Target, an EthD domain-containing protein from Bacillales: MAKLIVMYNQPSNQAGFEEYYHNVHIPLVQKLPHLTGAEVHRVSQALNTSESLFLIAELHFESPETLNLALSSPEGMEVQGDVKNLMPYLTKPPVIAIVD

Starting nanobody, numbered sequentially along its chain: QVQLVESGGGLVQAGGSLRLSCAASGFTFSSYAMGWYRQAPGKQRELVAAITSDGSTYYADFVEGRFTISRGNAKNTVYLQMNSLSVEDTAVYYCATSVLLFFAEGNAYWGQGTQVTVSS

Folding the sequences together gives this model.
């Protein structure tokens, strides 16, 4: 099991972020090969941090190897390249972690 | 330990060509996307080209068909053929690999870089 965790801080333009994210970015994510599951969580409260966490996405893969194959694929390159199109709605880039 | 060693840089006249190589070790090379980045003085590092594990290629817009990325999986080597060089291509060129190649800062493995200098 391997997961890609993507954390977004409070957008500067929330309505624009949510529209682009759900209508454009998520469809690109859904094209990833080897993706076994995905979850999107709206943060209700962030504790013990100065970060204004807003949204956490989890992308699930069977293994670290399939995660790498997905992110190294043409679809993976497209998703990564699309993050620049979210930036007009954000104050900072997302924080990204790989977990077991 | 992941090791990336670039070579092939140097001084070339405008309109000339160079071929960069990056020798890789310490990981399963054929399973990873590889990239070339460059950094000109006073500028941020920028992606030049990427090649997926299956050989699909990506190029930044400024390349304009002048460069070709390729890989030799049997030799654990990624190449950048650079043609029609101009002064604007002067930079240190870095080979890189990462699980998230487009978000390489902080989480990529980088080589030491190879200087490309294009004279007018």
């Amino acid at each position: 099991m391997a997961k890609l965790i993507v954390m977004y801080n409070q957008p500067s333009n929330q309505a624009g972020f949510e529209e682009y994210y759900h209508n454009v970015h998520i469809p690109l994510v859904q094209k990833l090969p080897h993706l076994t599951g995905a979850e999107v969580h709206r943060v209700s409260q962030a504790l013990n941090t100065s970060e204004s966490l807003f949204l956490i996405a989890e992308l699930h893969f069977e293994s670290p190897e399939t995660l790498n194959l997905a992110l190294s694929s043409p679809e993976g390159m497209e998703v990564q390249g699309d993050v620049k199109n979210l930036m007009p709605y954000l104050t900072k880039p997302p924080v990204i972690a790989i977990v077991d | 330990q992941v090791q990336l060693v670039e070579s092939g840089g140097g001084l070339v006249q405008a309109g000339g060509s160079l071929r960069l190589s990056c020798a890789a070790s310490g990981f399963t090379f054929s399973s990873y996307a590889m990239g070339w980045y460059r950094q000109a003085p006073g500028k941020q590092r920028e992606l030049v080209a990427a090649i997926t594990s299956d050989g699909s290629t990506y190029y930044a817009d400024f390349v304009e068909g002048r460069f070709t990325i390729s890989r030799g999986n049997a030799k654990n080597t990624v190449y950048l053929q650079m043609n029609s060089l101009s002064v604007e291509d002067t930079a240190v060129y870095y080979c890189a690999t990462s699980v998230l190649l487009f978000f390489a800062e902080g989480n990529a493995y980088w080589g030491q870089g190879t200087q490309v200098t294009v004279s007018s």

All structures and binding outcomes here are computed predictions, not measurements.

## Trial 1

The binder takes phenylalanine in place of Tyr32, lysine in place of Ser56 and leucine in place of Val99. On the target, the tyrosine touches Asn68, the serine grazes Pro74 and the valine meets Leu71 and Ile98. The variant is predicted to bind worse. It has no reliable pose to show why.

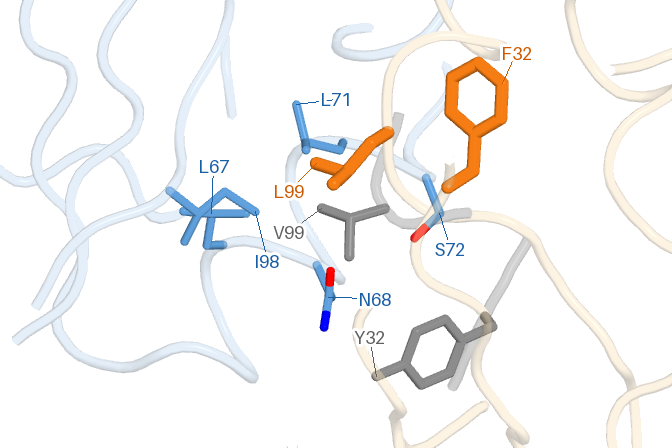
Leucine in place of Val99 and phenylalanine in place of Tyr32, old side chains gray and new orange, with target Asn68, Leu71 and Ile98 in blue. Dashes in these pictures mark polar contacts in a single prediction; the text goes by what most predictions agree on, which may be fewer bonds.

## Trial 2

Aspartate goes in place of Ser31, whose backbone hydrogen-bonds to target Asn68, and tyrosine in place of Leu100, which rests against target Leu71, Gln80 and Ile96. Predicted binding is worse, and the pose is uncertain. Tyrosine's polar tip may suit that largely hydrophobic patch poorly, though the aspartate could also be responsible.

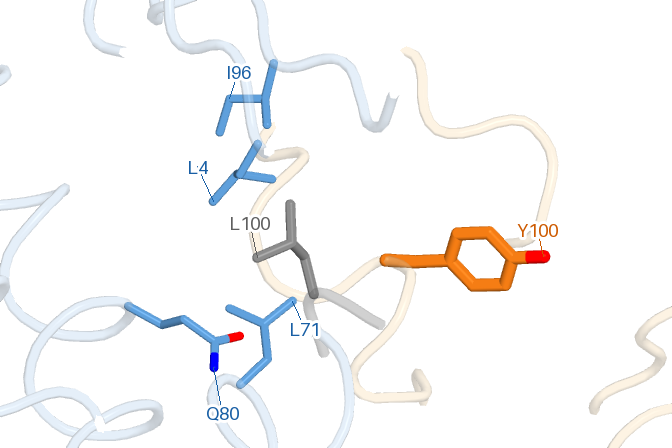
Tyrosine in place of Leu100, near target Leu71, Gln80 and Ile96.

## Trial 3

CDR3 receives threonine in place of Leu101 and serine in place of Phe102. Both original backbones hydrogen-bond to target Gln80, and the phenylalanine covers target Met77, Gln80 and Gly81. This design is predicted to bind worse. Its placement is unclear, but smaller, polar side chains plausibly bury less surface.

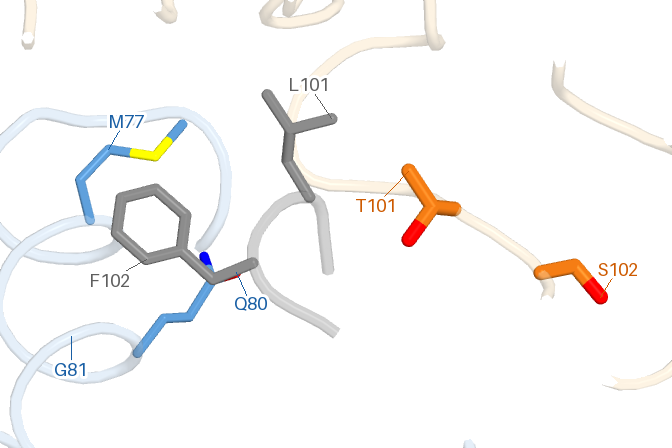
Serine in place of Phe102 and threonine in place of Leu101, overlaid on the earlier pose beside target Met77, Gln80 and Gly81.

## Trial 4

The edits are glutamine in place of Ser31, which bonds to target Asn68, and isoleucine in place of Thr52, which touches target Ser73, Pro74 and Met77. Binding is predicted to be worse. No dependable pose emerges, so crowding by the larger side chains is only a guess.

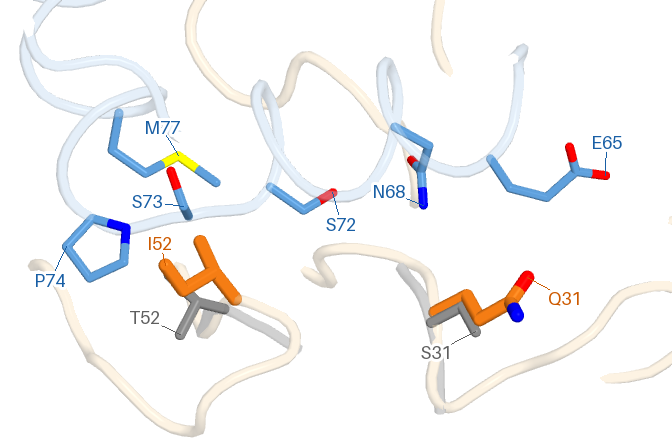
Isoleucine in place of Thr52 and glutamine in place of Ser31, overlaid on the earlier pose beside target Asn68, Pro74 and Met77.

## Trial 5

CDR2 takes histidine in place of Ser53, which only brushes target Ser72. The variant is predicted to bind better and becomes the best design so far. The histidine lies against target Leu69, Ser72 and Ser73, with a hydrogen bond between its backbone and that of Ser72, while binder Ser56 settles onto target Pro74. The ring probably fills space that serine leaves open.

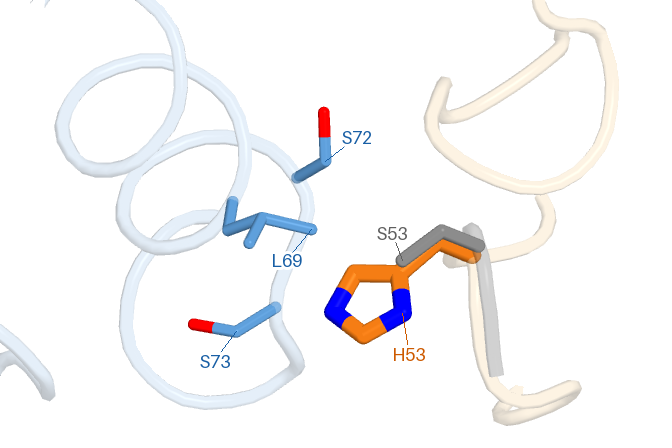
Histidine in place of Ser53, with target Leu69, Ser72 and Ser73.

## Trial 6

Asparagine goes in place of Thr52, now touching target Ser73 and Pro74, and tyrosine in place of Leu100, which contacts target Leu71, Gln80 and Ile96. The result is predicted to bind far worse. Without a trustworthy pose, contacts cannot explain the loss.

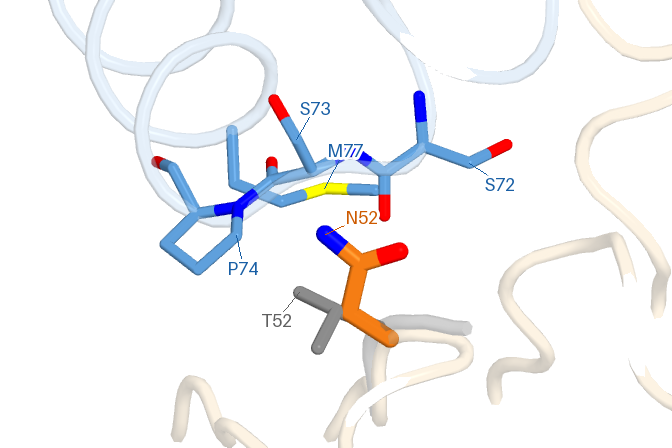
Asparagine in place of Thr52, overlaid on the earlier pose beside target Ser73 and Pro74.

## Trial 7

The binder gets tryptophan in place of Tyr32, serine in place of Thr52 and proline in place of Val99. The old residues touch, respectively, target Asn68, Ser73 with Pro74, and Leu71 with Ile98. Predicted binding is far worse. The pose is unresolved, and no single edit can be blamed.

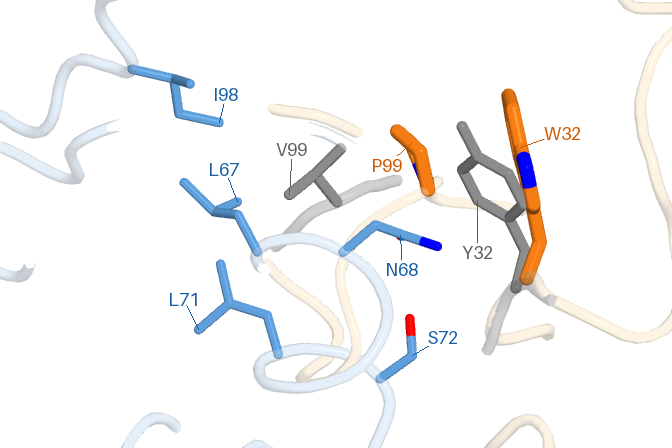
Proline in place of Val99 and tryptophan in place of Tyr32, overlaid on the earlier pose beside target Asn68, Leu71 and Ile98.

## Trial 8

CDR1 takes asparagine in place of Ser31, whose backbone bonds to target Asn68. Predicted binding hardly changes, so serine stays. Asparagine keeps the bond, which needs no particular side chain, and adds a contact with target Leu69 that seems worth little here.

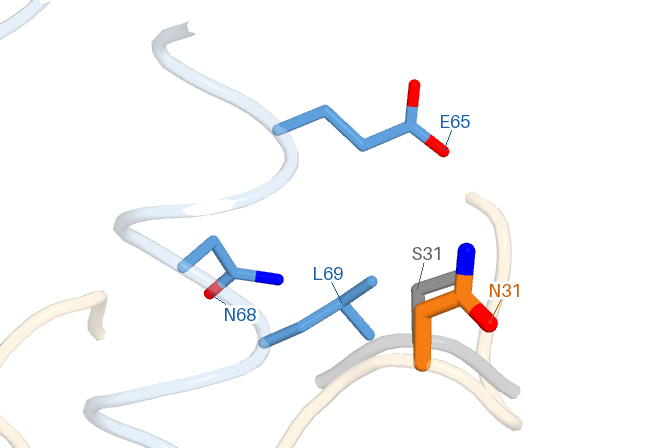
Asparagine in place of Ser31, with target Asn68 and Leu69.

## Trial 9

Glycine goes in place of Ser98, which has no lasting target contact, and proline in place of Val99, which touches target Leu71 and Ile98. This design is predicted to bind better, and both edits are kept. Glycine stays clear of the target and proline retains only Ile98, so contacts do not explain the gain. The pair may favor a more suitable CDR3 shape.

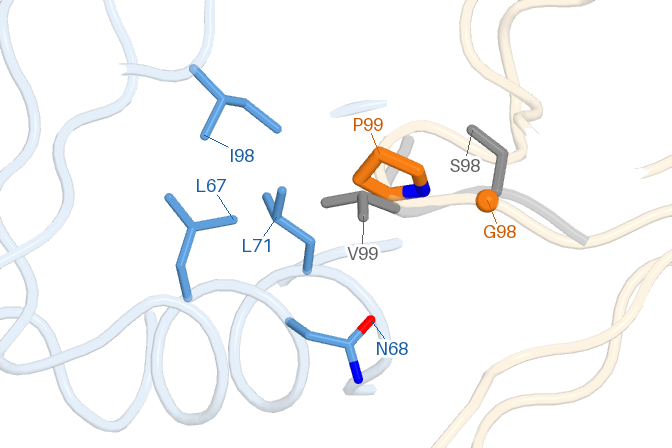
Proline in place of Val99 and glycine in place of Ser98, near target Leu71 and Ile98.

## Trial 10

CDR2 receives isoleucine in place of Ala50, which makes no stable contact, and serine in place of Thr52, which meets target Ser73, Pro74 and Met77. Better binding is predicted, and both edits carry forward. Isoleucine reaches target Met77 while serine preserves threonine's contacts. Added hydrophobic packing is a likely reason, though neither edit is tested alone.

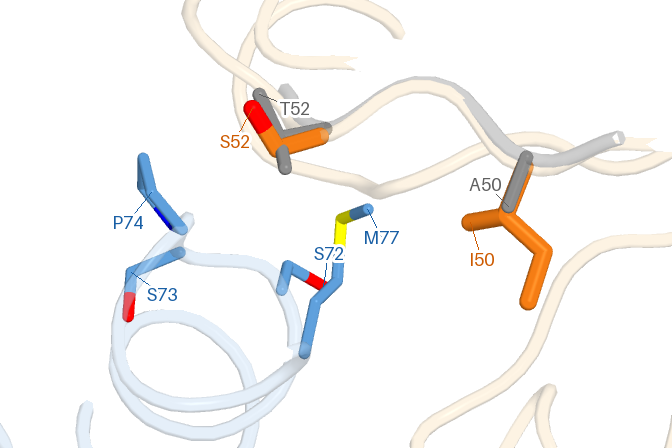
Serine in place of Thr52 and isoleucine in place of Ala50, with target Ser73, Pro74 and Met77.

## Trial 11

The edits are arginine in place of Tyr32, which lies on target Asn68, and valine in place of Pro99, which lies on target Ile98. The variant is predicted to bind about as well, and neither is kept. Arginine only skims target Asn68 and Ser72, while valine touches target Leu71 and Ile98. Proline may be dispensable, or the edits may offset each other.

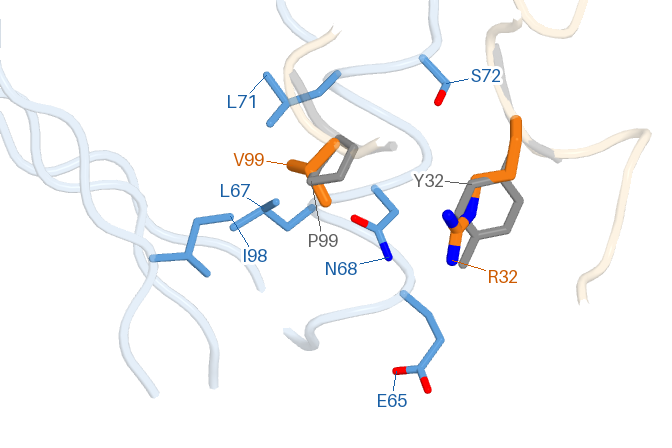
Valine in place of Pro99 and arginine in place of Tyr32, near target Asn68, Leu71 and Ile98.

## Trial 12

The binder takes threonine in place of Tyr32, phenylalanine in place of Leu100 and asparagine in place of Phe102. On the target, the tyrosine touches Asn68; the leucine Leu71, Gln80 and Ile96; and the original phenylalanine Met77, Gln80 and Gly81. This combination is predicted to bind far worse.

Threonine hardly reaches the target. The new ring meets target Leu4, Leu71, Ile96 and Ile98 but leaves Gln80. Asparagine hydrogen-bonds with target Met77 and Gln80, yet no longer packs against Met77 or Gly81. Binder Tyr58 and Pro99 also gain contacts, but these additions apparently cannot replace the original packing.

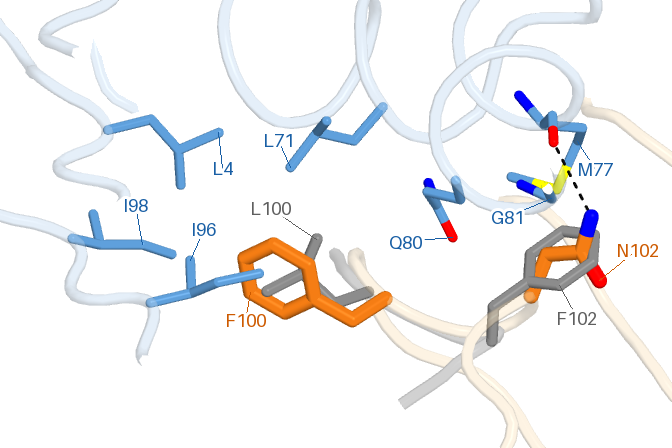
Phenylalanine in place of Leu100 and asparagine in place of Phe102, with target Leu4, Met77, Gln80 and Ile96.

## Trial 13

Phenylalanine goes in place of Thr57, which grazes target Met77, and tyrosine in place of Leu100, which contacts target Leu71, Gln80 and Ile96. Far worse binding is predicted. The phenylalanine gains nothing, tyrosine loses target Leu71, and binder Phe103 loses target Gln80 and Ile96. A ring at position 100 may disturb CDR3's fit, consistent with every aromatic tried there, although always alongside other edits.

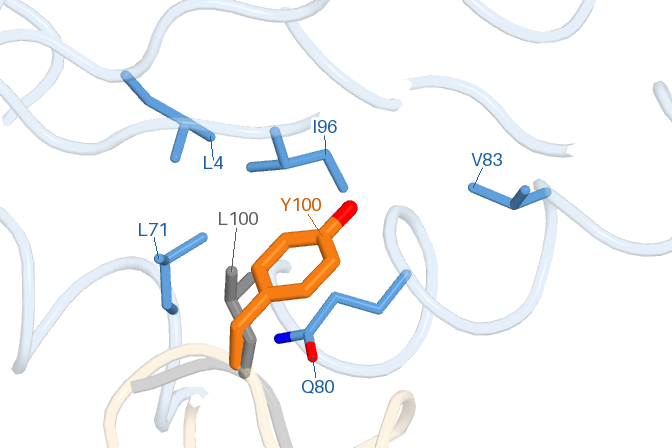
Tyrosine in place of Leu100, with target Leu71, Gln80, Val83 and Ile96.

## Trial 14

CDR1 takes tryptophan in place of Tyr32, which rests on target Asn68. Predicted binding is essentially unchanged, and tyrosine stays. Tryptophan touches the same residue, suggesting that the larger ring finds little more to cover.

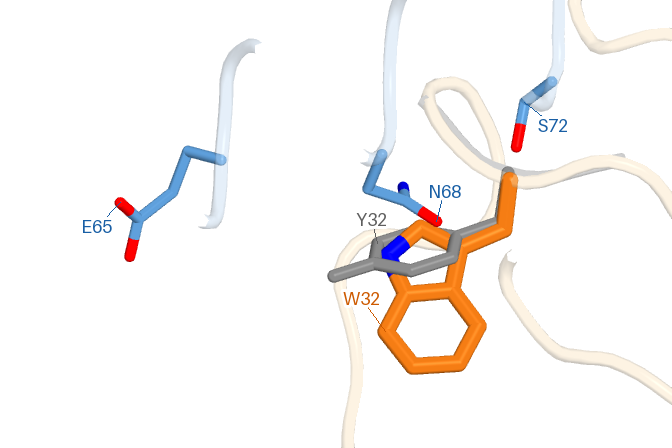
Tryptophan in place of Tyr32, beside target Asn68.

## Trial 15

The binder gets asparagine in place of Ser31, tryptophan in place of Tyr32 and serine in place of His53. On the target, the old serine brushes Asn68, Leu69 and Ser72, the tyrosine touches Asn68, and the histidine Ser72 and Ser73. The variant is predicted to bind much like the best design so far, which stands. Asparagine reaches target Leu69. The new serine loses target Ser73 but keeps the backbone bond to Ser72 and adds another hydrogen bond there, perhaps compensating for the missing ring.

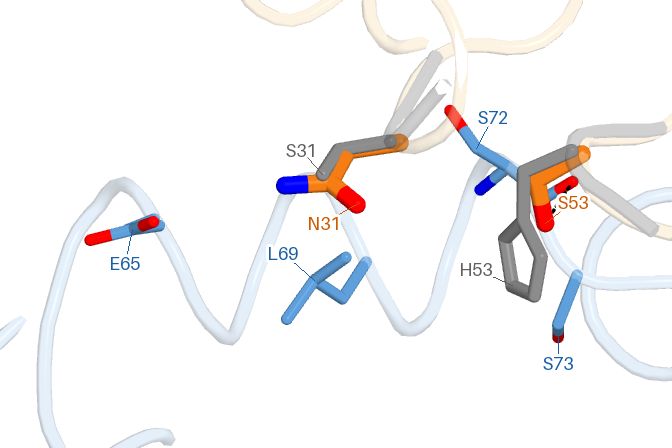
Serine in place of His53 and asparagine in place of Ser31, with target Leu69, Ser72 and Ser73.

## Trial 16

The edits are asparagine in place of Ser31, tryptophan in place of Tyr32 and glycine in place of Asp54. The serine and tyrosine sit by target Asn68 as before, and the aspartate touches target Pro74. This design is predicted to bind better, and all three are kept.

Asparagine's backbone bonds to target Asn68, where tryptophan also rests, while glycine makes no lasting contact. Binder Asn31 and His53 both reach target Leu69, and binder Pro99 reaches target Leu71. Removing a charge or loosening CDR2 may help the loops settle, but the glycine is never tested alone.

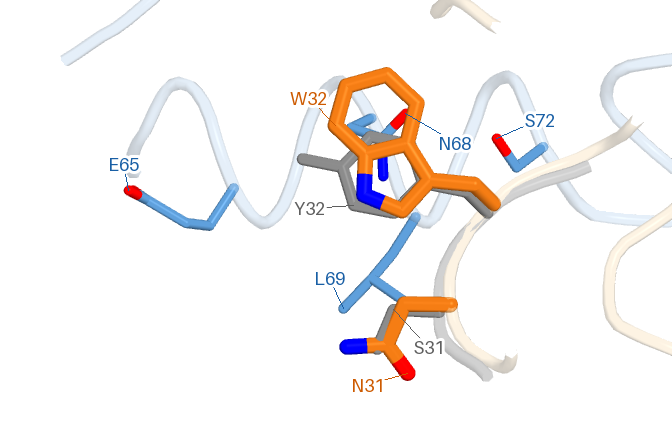
Asparagine in place of Ser31 and tryptophan in place of Tyr32, with target Asn68 and Leu69.

## What the target wants

The overall best design comes from trial 16 and is predicted to bind far better than the start. It carries Asn31, Trp32, Ile50, Ser52, His53, Gly54, Gly98 and Pro99, and its interface is modelled with confidence.

Final sequence: QVQLVESGGGLVQAGGSLRLSCAASGFTFSNWAMGWYRQAPGKQRELVAIISHGGSTYYADFVEGRFTISRGNAKNTVYLQMNSLSVEDTAVYYCATGPLLFFAEGNAYWGQGTQVTVSS

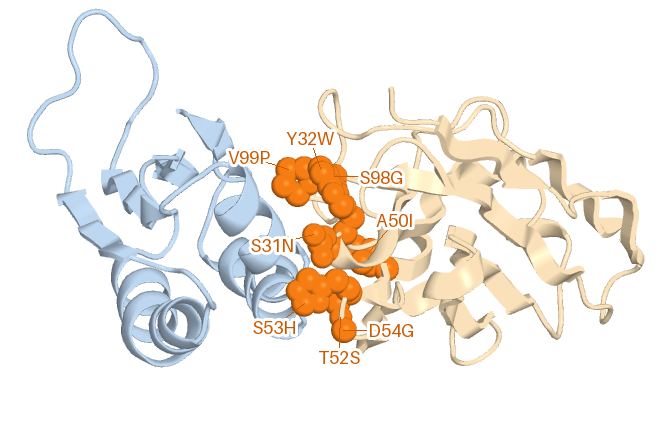
The final complex, with the target pale blue, the binder pale orange and side chains that differ from the start as orange spheres.

The predictions favor a hydrophobic CDR3: Leu100 against target Leu71, Gln80, Ile96 and Ile98, Phe102 across target Met77, Gln80 and Gly81, and Phe103 on target Gln80, Val83 and Ile96. Gly98 and Pro99 are favored as a pair. Backbone hydrogen bonds tie binder positions 31, 33, 53 and 101 to target Asn68, Ser72 and Gln80.

In CDR2, they favor hydrophobic Ile50 on target Met77 together with small Ser52, and histidine at 53 against target Leu69, Ser72 and Ser73. Gly54 is favored in combination with Asn31 and Trp32, while at 32 alone tyrosine and tryptophan serve similarly.

They disfavor designs with an aromatic at 100, a small polar residue at 102, or isoleucine or asparagine at 52, though each of these warnings rests on trials with several edits.